# Mutational analysis of a nanobody designed against glucose 1-dehydrogenase

The target was glucose 1-dehydrogenase from Rhodospirillales: MIVTGGTRGIGAAIAETCAELGGRVVLTGRDEKAGAAIEGRIRATGGTARFIQDDVTAPGFPERLVDDVLGQERRIDVLVNNAGILSRSNAADCTDAEWDSVIATNVTAVFQLCRAVVPVMRRQFTADGRSGAIVNIASDWAVVGAHNAVAYGASKGAIAQLTRSMAVDHAKDGIRVNAVCPGDTETDMLLSGRGDEKREDVLSRLAQTIPLRRVGEPVDVAAAVAFLASDAASYVTGILLPVDGGNTAW

The starting binder was a 120-residue nanobody: QVQLQESGGGLVQAGGSLRLSCAASGSSFFVLLMGWYRQAPGKQRELVAHSNSHGRINYADSVKGRFTISRDNAKNTVYLQMNSLKPEDTAVYYCNAITKESLDTLGDYWGQGTQVTVSS

Modelled complex:
Amino acid sequence: MIVTGGTRGIGAAIAETCAELGGRVVLTGRDEKAGAAIEGRIRATGGTARFIQDDVTAPGFPERLVDDVLGQERRIDVLVNNAGILSRSNAADCTDAEWDSVIATNVTAVFQLCRAVVPVMRRQFTADGRSGAIVNIASDWAVVGAHNAVAYGASKGAIAQLTRSMAVDHAKDGIRVNAVCPGDTETDMLLSGRGDEKREDVLSRLAQTIPLRRVGEPVDVAAAVAFLASDAASYVTGILLPVDGGNTAW
Amino acid sequence: QVQLQESGGGLVQAGGSLRLSCAASGSSFFVLLMGWYRQAPGKQRELVAHSNSHGRINYADSVKGRFTISRDNAKNTVYLQMNSLKPEDTAVYYCNAITKESLDTLGDYWGQGTQVTVSS
């Protein structure tokens, strides 16, 4: 299993959850220390993980990663596209640089890695009949609009359609392609370090407007990803799965 | 950083109306939740009304049917229309905003408060 952006938050939870379930995880990220820490935690609990420091937008990244994983792990059964960036502007204020950065990270890098991985999964399916799975981390903003999210929302909408298009095209290759759409998920606060009560109070206020009455945790998203990646989802392809406590249902 | 500016407080007779407004300003940000809390002397701060980015609204039971919250997301402004005011609505009203600063970071911002006094 490959997990991009696996060094923190949702990506780290995906890496840890899938390793606990017996997956051999290769995680990527820019932060060497954070990546080594995740790798170390997984190994300390008896799991199998390897961290590769890289940038998903770097020239030649898809080919480098695929060649490295095939050299060490010998196959790629699951790709999780989690690396991404947030953008905070409307159409009148979004700069070309901001737009290009969001598209490069959230769309182009995802497509390029998918393009590199599909031939590998096709070859594996032809050889032994075992299916590949691709899980894209979208957003609730892939399916509903949000203020000051023009570039980010457009990028996640592009991932939603990429998911559907690849699911149709590559079903014959034994490849399932799905997305998860996380809602509000527990994260570090901008004003950190002043006590656990402040974080809990903020999360409690957010939770009051969520149908399940709690803010999601990274492990909630990771559980959905693990399901979509597993044989339990063998008839599931081309979907956008909300993991948002019901926020987009009403 | 985000700053919250409340306005519209004051003195009003029982049965009267006031409209509070709160504008969020500062760096570019997403407002996930915005609304009003109040604190009467000797009491804990309590929810009055808030609205999330998906348009969901909660009201305290004591104000339901009398108060209406609305948002202008383009201006990052929340309004509280307070009708049929009672002396027990007397409190300092605080604006609160919870923001998304990055994929991994939330902000929590409070205004300085505006006094609402309802005379019998």

Residues are numbered sequentially along each chain, without an antibody numbering scheme. In the starting complex, the binder's CDR1 lay against target L86–R88, W141 and H147–A149, and CDR2 met target Q208, T209 and W250. CDR3 stretched from target R8 and L86, past L190, to the helix bearing V202, R205 and L206.

All structures and outcomes are computational predictions, untested by experiment. Each candidate was made from, and compared with, the best design so far, called the reference.

## 1. S28D/S102T

Binder S28, in CDR1, lay against target R88 and hydrogen-bonded to its backbone, while S102, in CDR3, only grazed target L86 and R88. Predicted binding was unchanged, and the reference stood. D28 bonded to the arginine through its own backbone but formed no salt bridge, so the added charge apparently went unused. T102 remained peripheral.

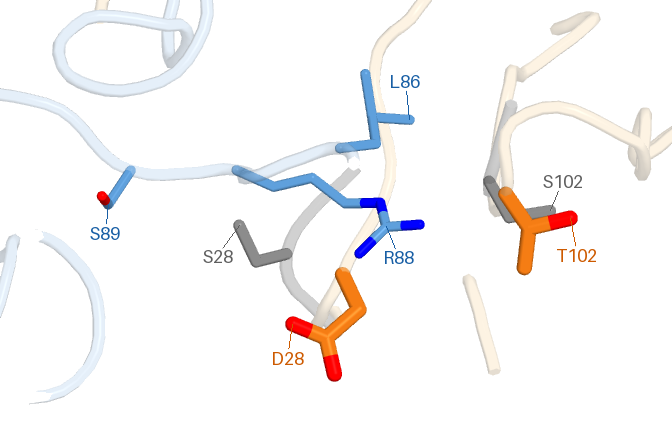
S28D/S102T near target L86, R88 and S89, with old side chains in gray, new ones in orange and target residues in blue. Each close-up shows one of several predicted models, with close polar atoms joined by dashes; the text follows the consensus of the predictions, so the two can differ.

## 2. F29Y/R56K

Binder F29, in CDR1, brushed target R88 and N148, and R56, in CDR2, rested on target T209 and W250. This candidate ranked about level with the reference and was not kept. Y29 made a backbone hydrogen bond to N148, and K56 bonded to the backbone of W250 while leaving T209. Binder S28 lost its bond to R88, so gains and losses may have cancelled.

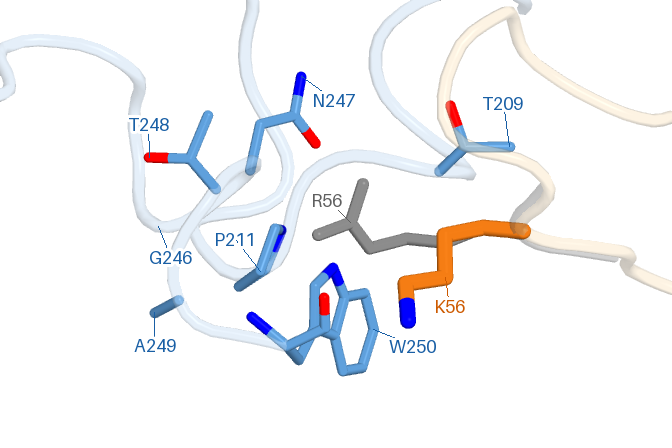
R56K beside target T209, N247 and W250.

## 3. F29L/N58L

The lightly engaged F29 was mutated again, together with CDR2's N58, which hydrogen-bonded to the backbone of target Q208. The pair ranked better and became the reference. L29 bonded through its backbone to target N148, and L58 traded the polar bond for packing against Q208. Binder W110 gained contact with target R194, while F30 lost some neighbours. Y29 had made the same backbone bond without benefit, so the contacts offer no clear explanation.

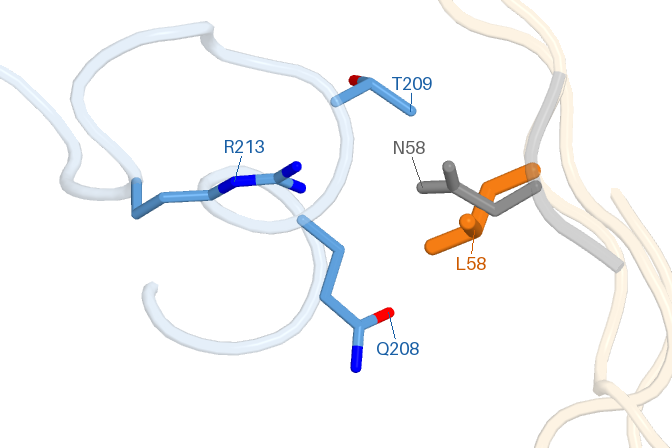
N58L beside target Q208, T209 and R213.

## 4. S28I/L33I

In the new reference, binder S28 only skirted target R88, S89, D93 and N148, whereas L33, also in CDR1, lay on target R205 and L206. The predicted effect was negative, and both mutations were dropped. I28 found no lasting partner, I33 kept the same neighbours, and binder W110 left target R194. Isoleucine branches closer to the backbone than leucine and may fit the helix less well, although either mutation could have been responsible.

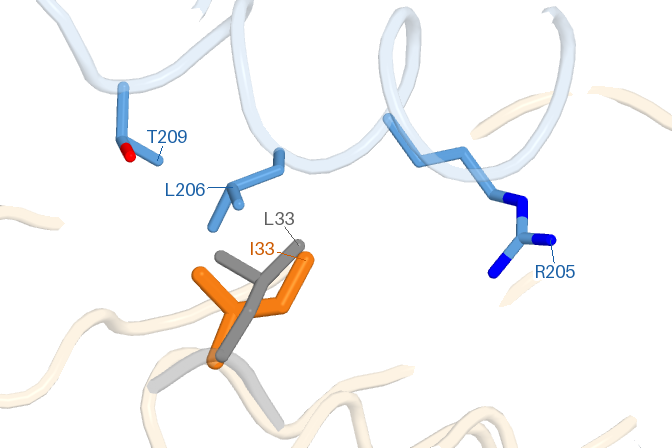
L33I against target R205, L206 and T209.

## 5. L29S/F30W

Binder L29 held the backbone bond to target N148, and F30 sat among target L86, R88, W141 and A149. By the model, this candidate was less likely to bind, and it was discarded. S29 lost the bond, although W30 reached target Y152 and hydrogen-bonded to the backbone of S87 and N148. Binder E101 lost its salt bridge to R88, and L103 withdrew from target G84 and I85. The larger ring may have made its contacts at the expense of CDR3.

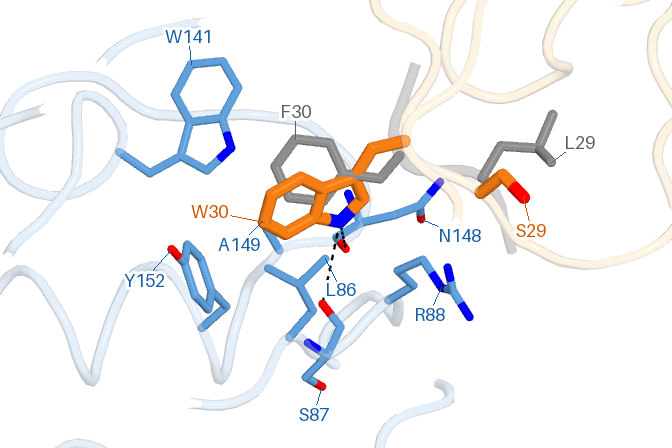
L29S/F30W among target L86, S87, R88, W141, N148 and Y152.

## 6. H50Y/H54M

Both histidines belonged to CDR2. H50 contacted target Q208 and T209, while H54 hydrogen-bonded to target D140 and touched W141 and N247. Predicted binding was reduced, so the reference stayed. Y50 made only glancing contact, and M54 reached target V144 and T248 but could not replace the bond to D140. Looser packing, loss of a polar partner for the aspartate, or both could account for the decline.

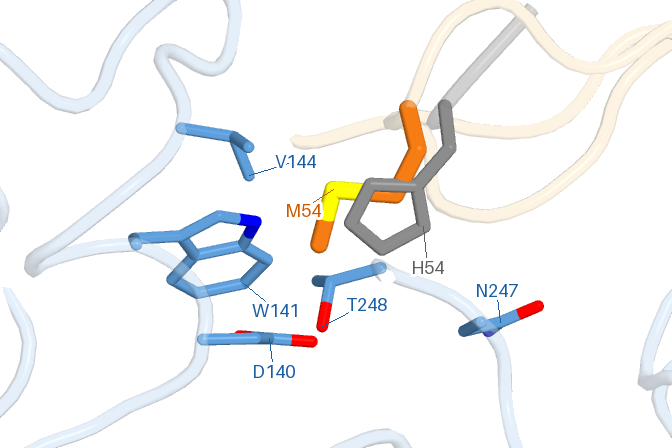
H54M near target D140, W141, V144 and T248.

## 7. N96Y/E101D

In CDR3, N96 hydrogen-bonded to target R205, and E101 formed a salt bridge with target R88 and touched L191. The candidate ranked worse and was set aside. Y96 preserved a bond to R205, but D101 lost both partners, and several CDR1 contacts also disappeared. Aspartate, one carbon shorter than glutamate, may have been unable to reach R88, though the bulk of Y96 could also have mattered.

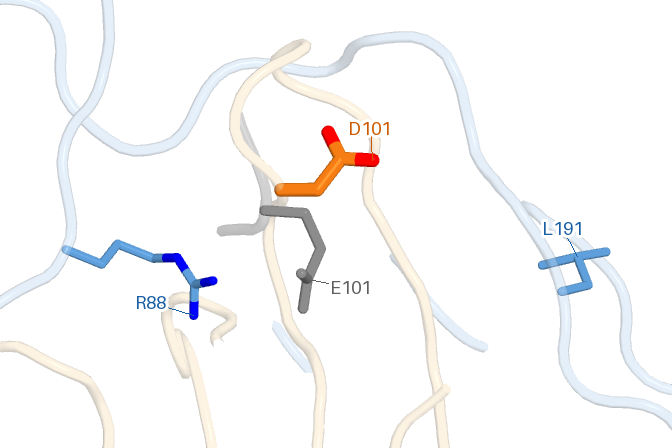
E101D near target R88 and L191.

## 8. S27K/Y109W

Binder S27, in CDR1, had no persistent contact with the target, and Y109, in CDR3, rested on target G193. These mutations were predicted to improve binding, and both were carried forward. K27 stayed clear of the target, whereas W109 spread across target L191, S192 and G193. Binder L106 also gained a backbone bond to target T187. The broader indole ring plausibly covered this stretch better, although it was never tested without K27.

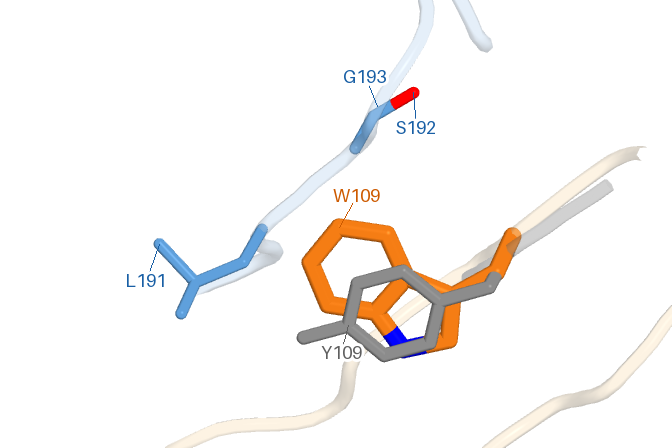
Y109W against target L191, S192 and G193.

## 9. F30R/K100T

Binder F30 still lay among target L86, R88, W141 and A149, and CDR3's K100 leaned on L86. The predicted effect was strongly negative, and the reference was retained. The binder could not be placed reliably, leaving no new contacts to interpret. An arginine among nonpolar groups and beside target R88 would probably be unfavorable, and threonine might fall short of L86.

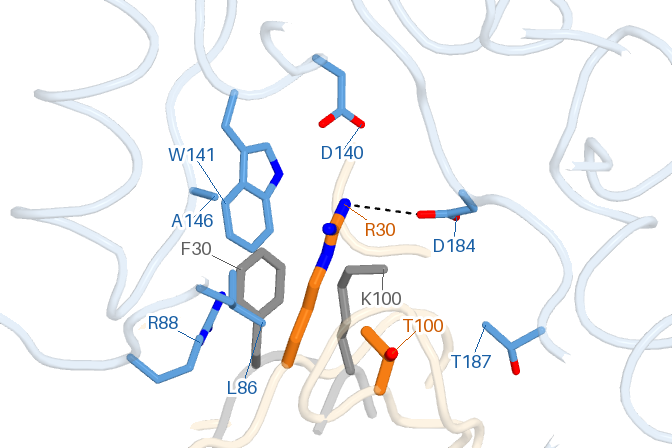
F30R/K100T with target L86, R88, D140, W141 and D184.

## 10. F30I

Here the phenylalanine contacting target L86, R88, W141 and A149 was replaced alone. Predicted binding was improved, making this the new reference. I30 kept L86, R88 and W141 and exchanged A149 for N148. Binder S28 also settled against N148 but lost a hydrogen bond to R88. An aromatic ring was therefore unnecessary, and the smaller hydrophobic side chain probably fitted the space more comfortably.

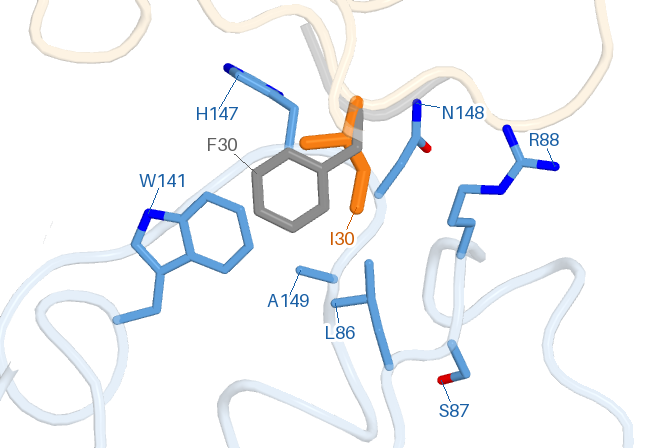
F30I among target L86, R88, W141, N148 and A149.

## 11. I98N/D108P

In CDR3, I98 lay against target V202 and L206. D108 formed a salt bridge with target R205, touched V202 and shared a backbone bond with L191, though it sat near the like-charged E197. The candidate ranked far worse and was rejected, with no dependable binding geometry. Asparagine would put a polar amide on a hydrophobic patch, while proline has neither the charge nor the backbone NH of aspartate. Either change might have undermined CDR3.

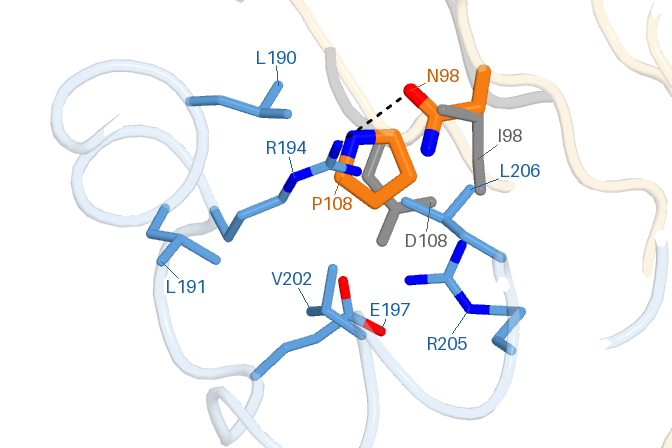
I98N/D108P with target L191, E197, V202, R205 and L206.

## 12. L32R/D108L

Binder D108, the salt-bridge partner of target R205, was mutated together with CDR1's L32, which contacted target W141 and L206. The pair was predicted to impair binding severely and was not adopted. R32 paired with target D184 but left L206. L108 contacted target L191, E197 and V202 and made backbone bonds to L190 and S192, but gave up the bridge to R205. Binder N52 and N73 also lost hydrogen bonds to target T209 and H147. The new interactions apparently could not compensate for those displaced.

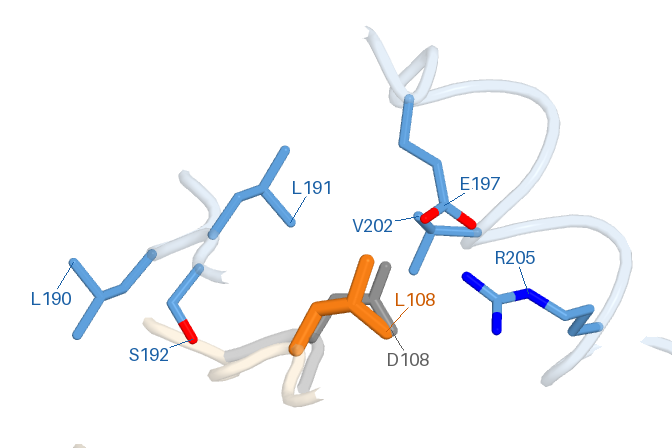
D108L near target L191, S192, E197, V202 and R205.

## 13. I30P/L106M

Binder I30 contacted target L86, R88, W141 and N148, and CDR3's L106 made backbone bonds to target T187, M189 and L191. Predicted binding fell, and the reference was unchanged. P30 lost L86 and R88, and the salt bridge between binder E101 and R88 disappeared. M106 reached target L206, while its backbone bonds shifted from M189 and L191 to D188 and L190. Poorer filling around R88 or this shift in register may have caused the loss.

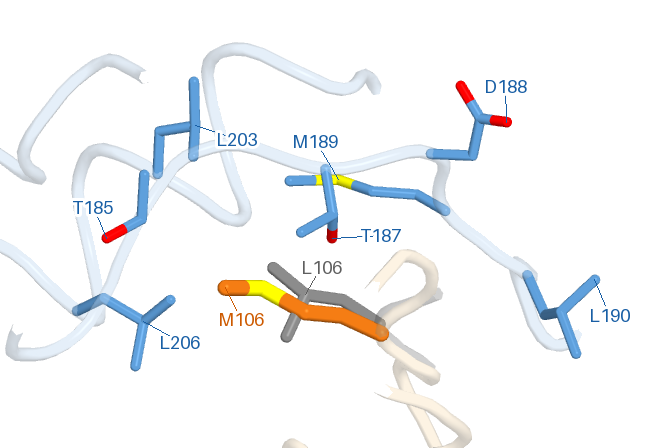
L106M among target T187, D188, M189, L190 and L206.

## 14. L29I/I98F

Binder L29 engaged target N148 through its backbone, whereas I98 met target V202 and L206 with its side chain. By the model, the candidate was much less likely to bind, and it was abandoned. No trustworthy complex emerged. Position 29 had already accommodated both aromatic residues and leucine, so crowding of the target helix by F98 was the likelier, though unproven, cause.

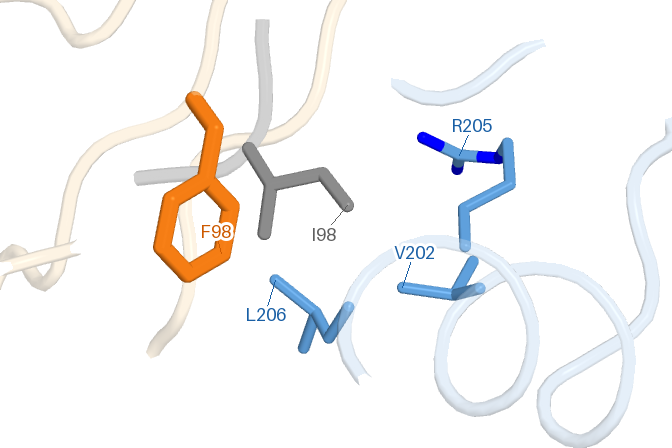
I98F with target V202, R205 and L206.

## 15. L29S

Binder L29, with its backbone bond to target N148, was next mutated alone. The predicted effect was neutral, and leucine was retained. S29 kept the bond, which needs no particular side chain. This tolerance suggested that F30W had been the costly mutation in candidate 5, although the reference had since changed.

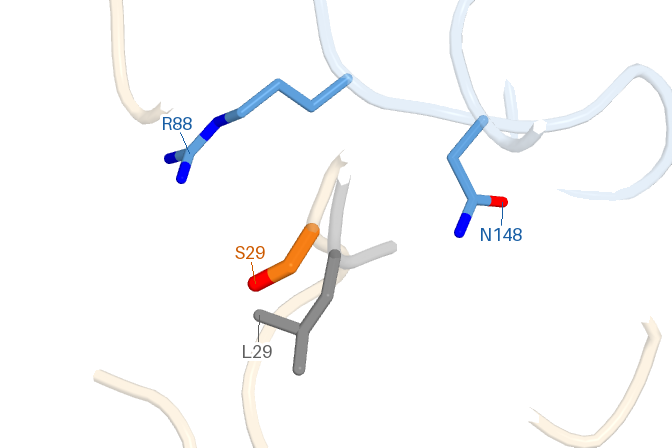
L29S beside target R88 and N148.

## 16. L58N/S102K

Binder L58 rested against target Q208, and S102 made only slight contact with target L86. The candidate ranked better and replaced the reference. N58 restored the original hydrogen bond to the backbone of Q208, while K102 remained at the margin. The bond was a plausible contributor, but position 58 had now changed in both directions within favorable pairs, so its own effect stayed unresolved.

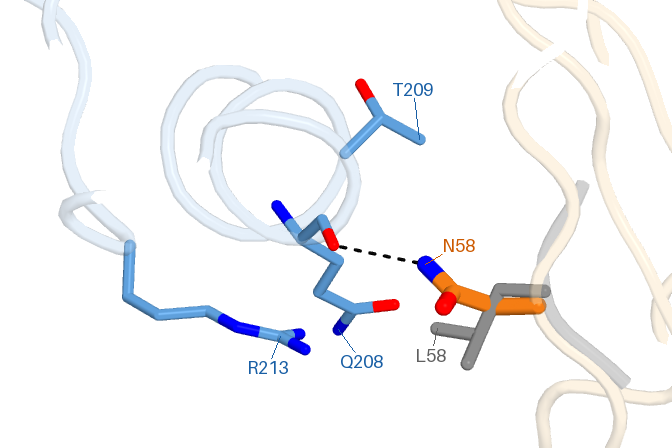
L58N beside target Q208, T209 and R213.

## The resulting design

Candidate 16 was the best overall, ranking far above the start with a confidently predicted interface. It carried S27K/F29L/F30I/S102K/Y109W.

Its sequence was: QVQLQESGGGLVQAGGSLRLSCAASGKSLIVLLMGWYRQAPGKQRELVAHSNSHGRINYADSVKGRFTISRDNAKNTVYLQMNSLKPEDTAVYYCNAITKEKLDTLGDWWGQGTQVTVSS

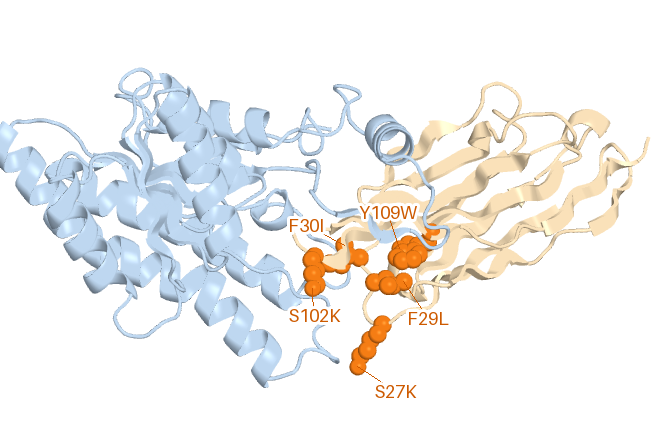
The final complex, with the target in pale blue, the binder in pale orange and side chains differing from the start as orange spheres.

## What the predictions favor

The clearest preference was at binder position 30, where isoleucine outranked phenylalanine against target L86, R88 and W141. Candidates with tryptophan, arginine or proline there all fared worse.

The remaining preferences rest mainly on paired mutations. On the target's V202–L206 helical face, the predictions favor medium-sized aliphatic residues at binder positions 32, 33 and 98, with D108 and N96 meeting target R205. They also favor glutamate at 101 to reach target R88, and tryptophan at 109 over target L191–G193, beside the backbone bonds made by binder 104, 106 and 108. In CDR2, the best design kept polar side chains facing target Q208, T209 and W250. Positions 29 and 102 appeared permissive.

The predictions argue against polar or bulky residues at 98, a positive charge at 30 or 32, and removal of the acid at 108. Extra contacts did not ensure better predicted binding, particularly when established salt bridges were lost.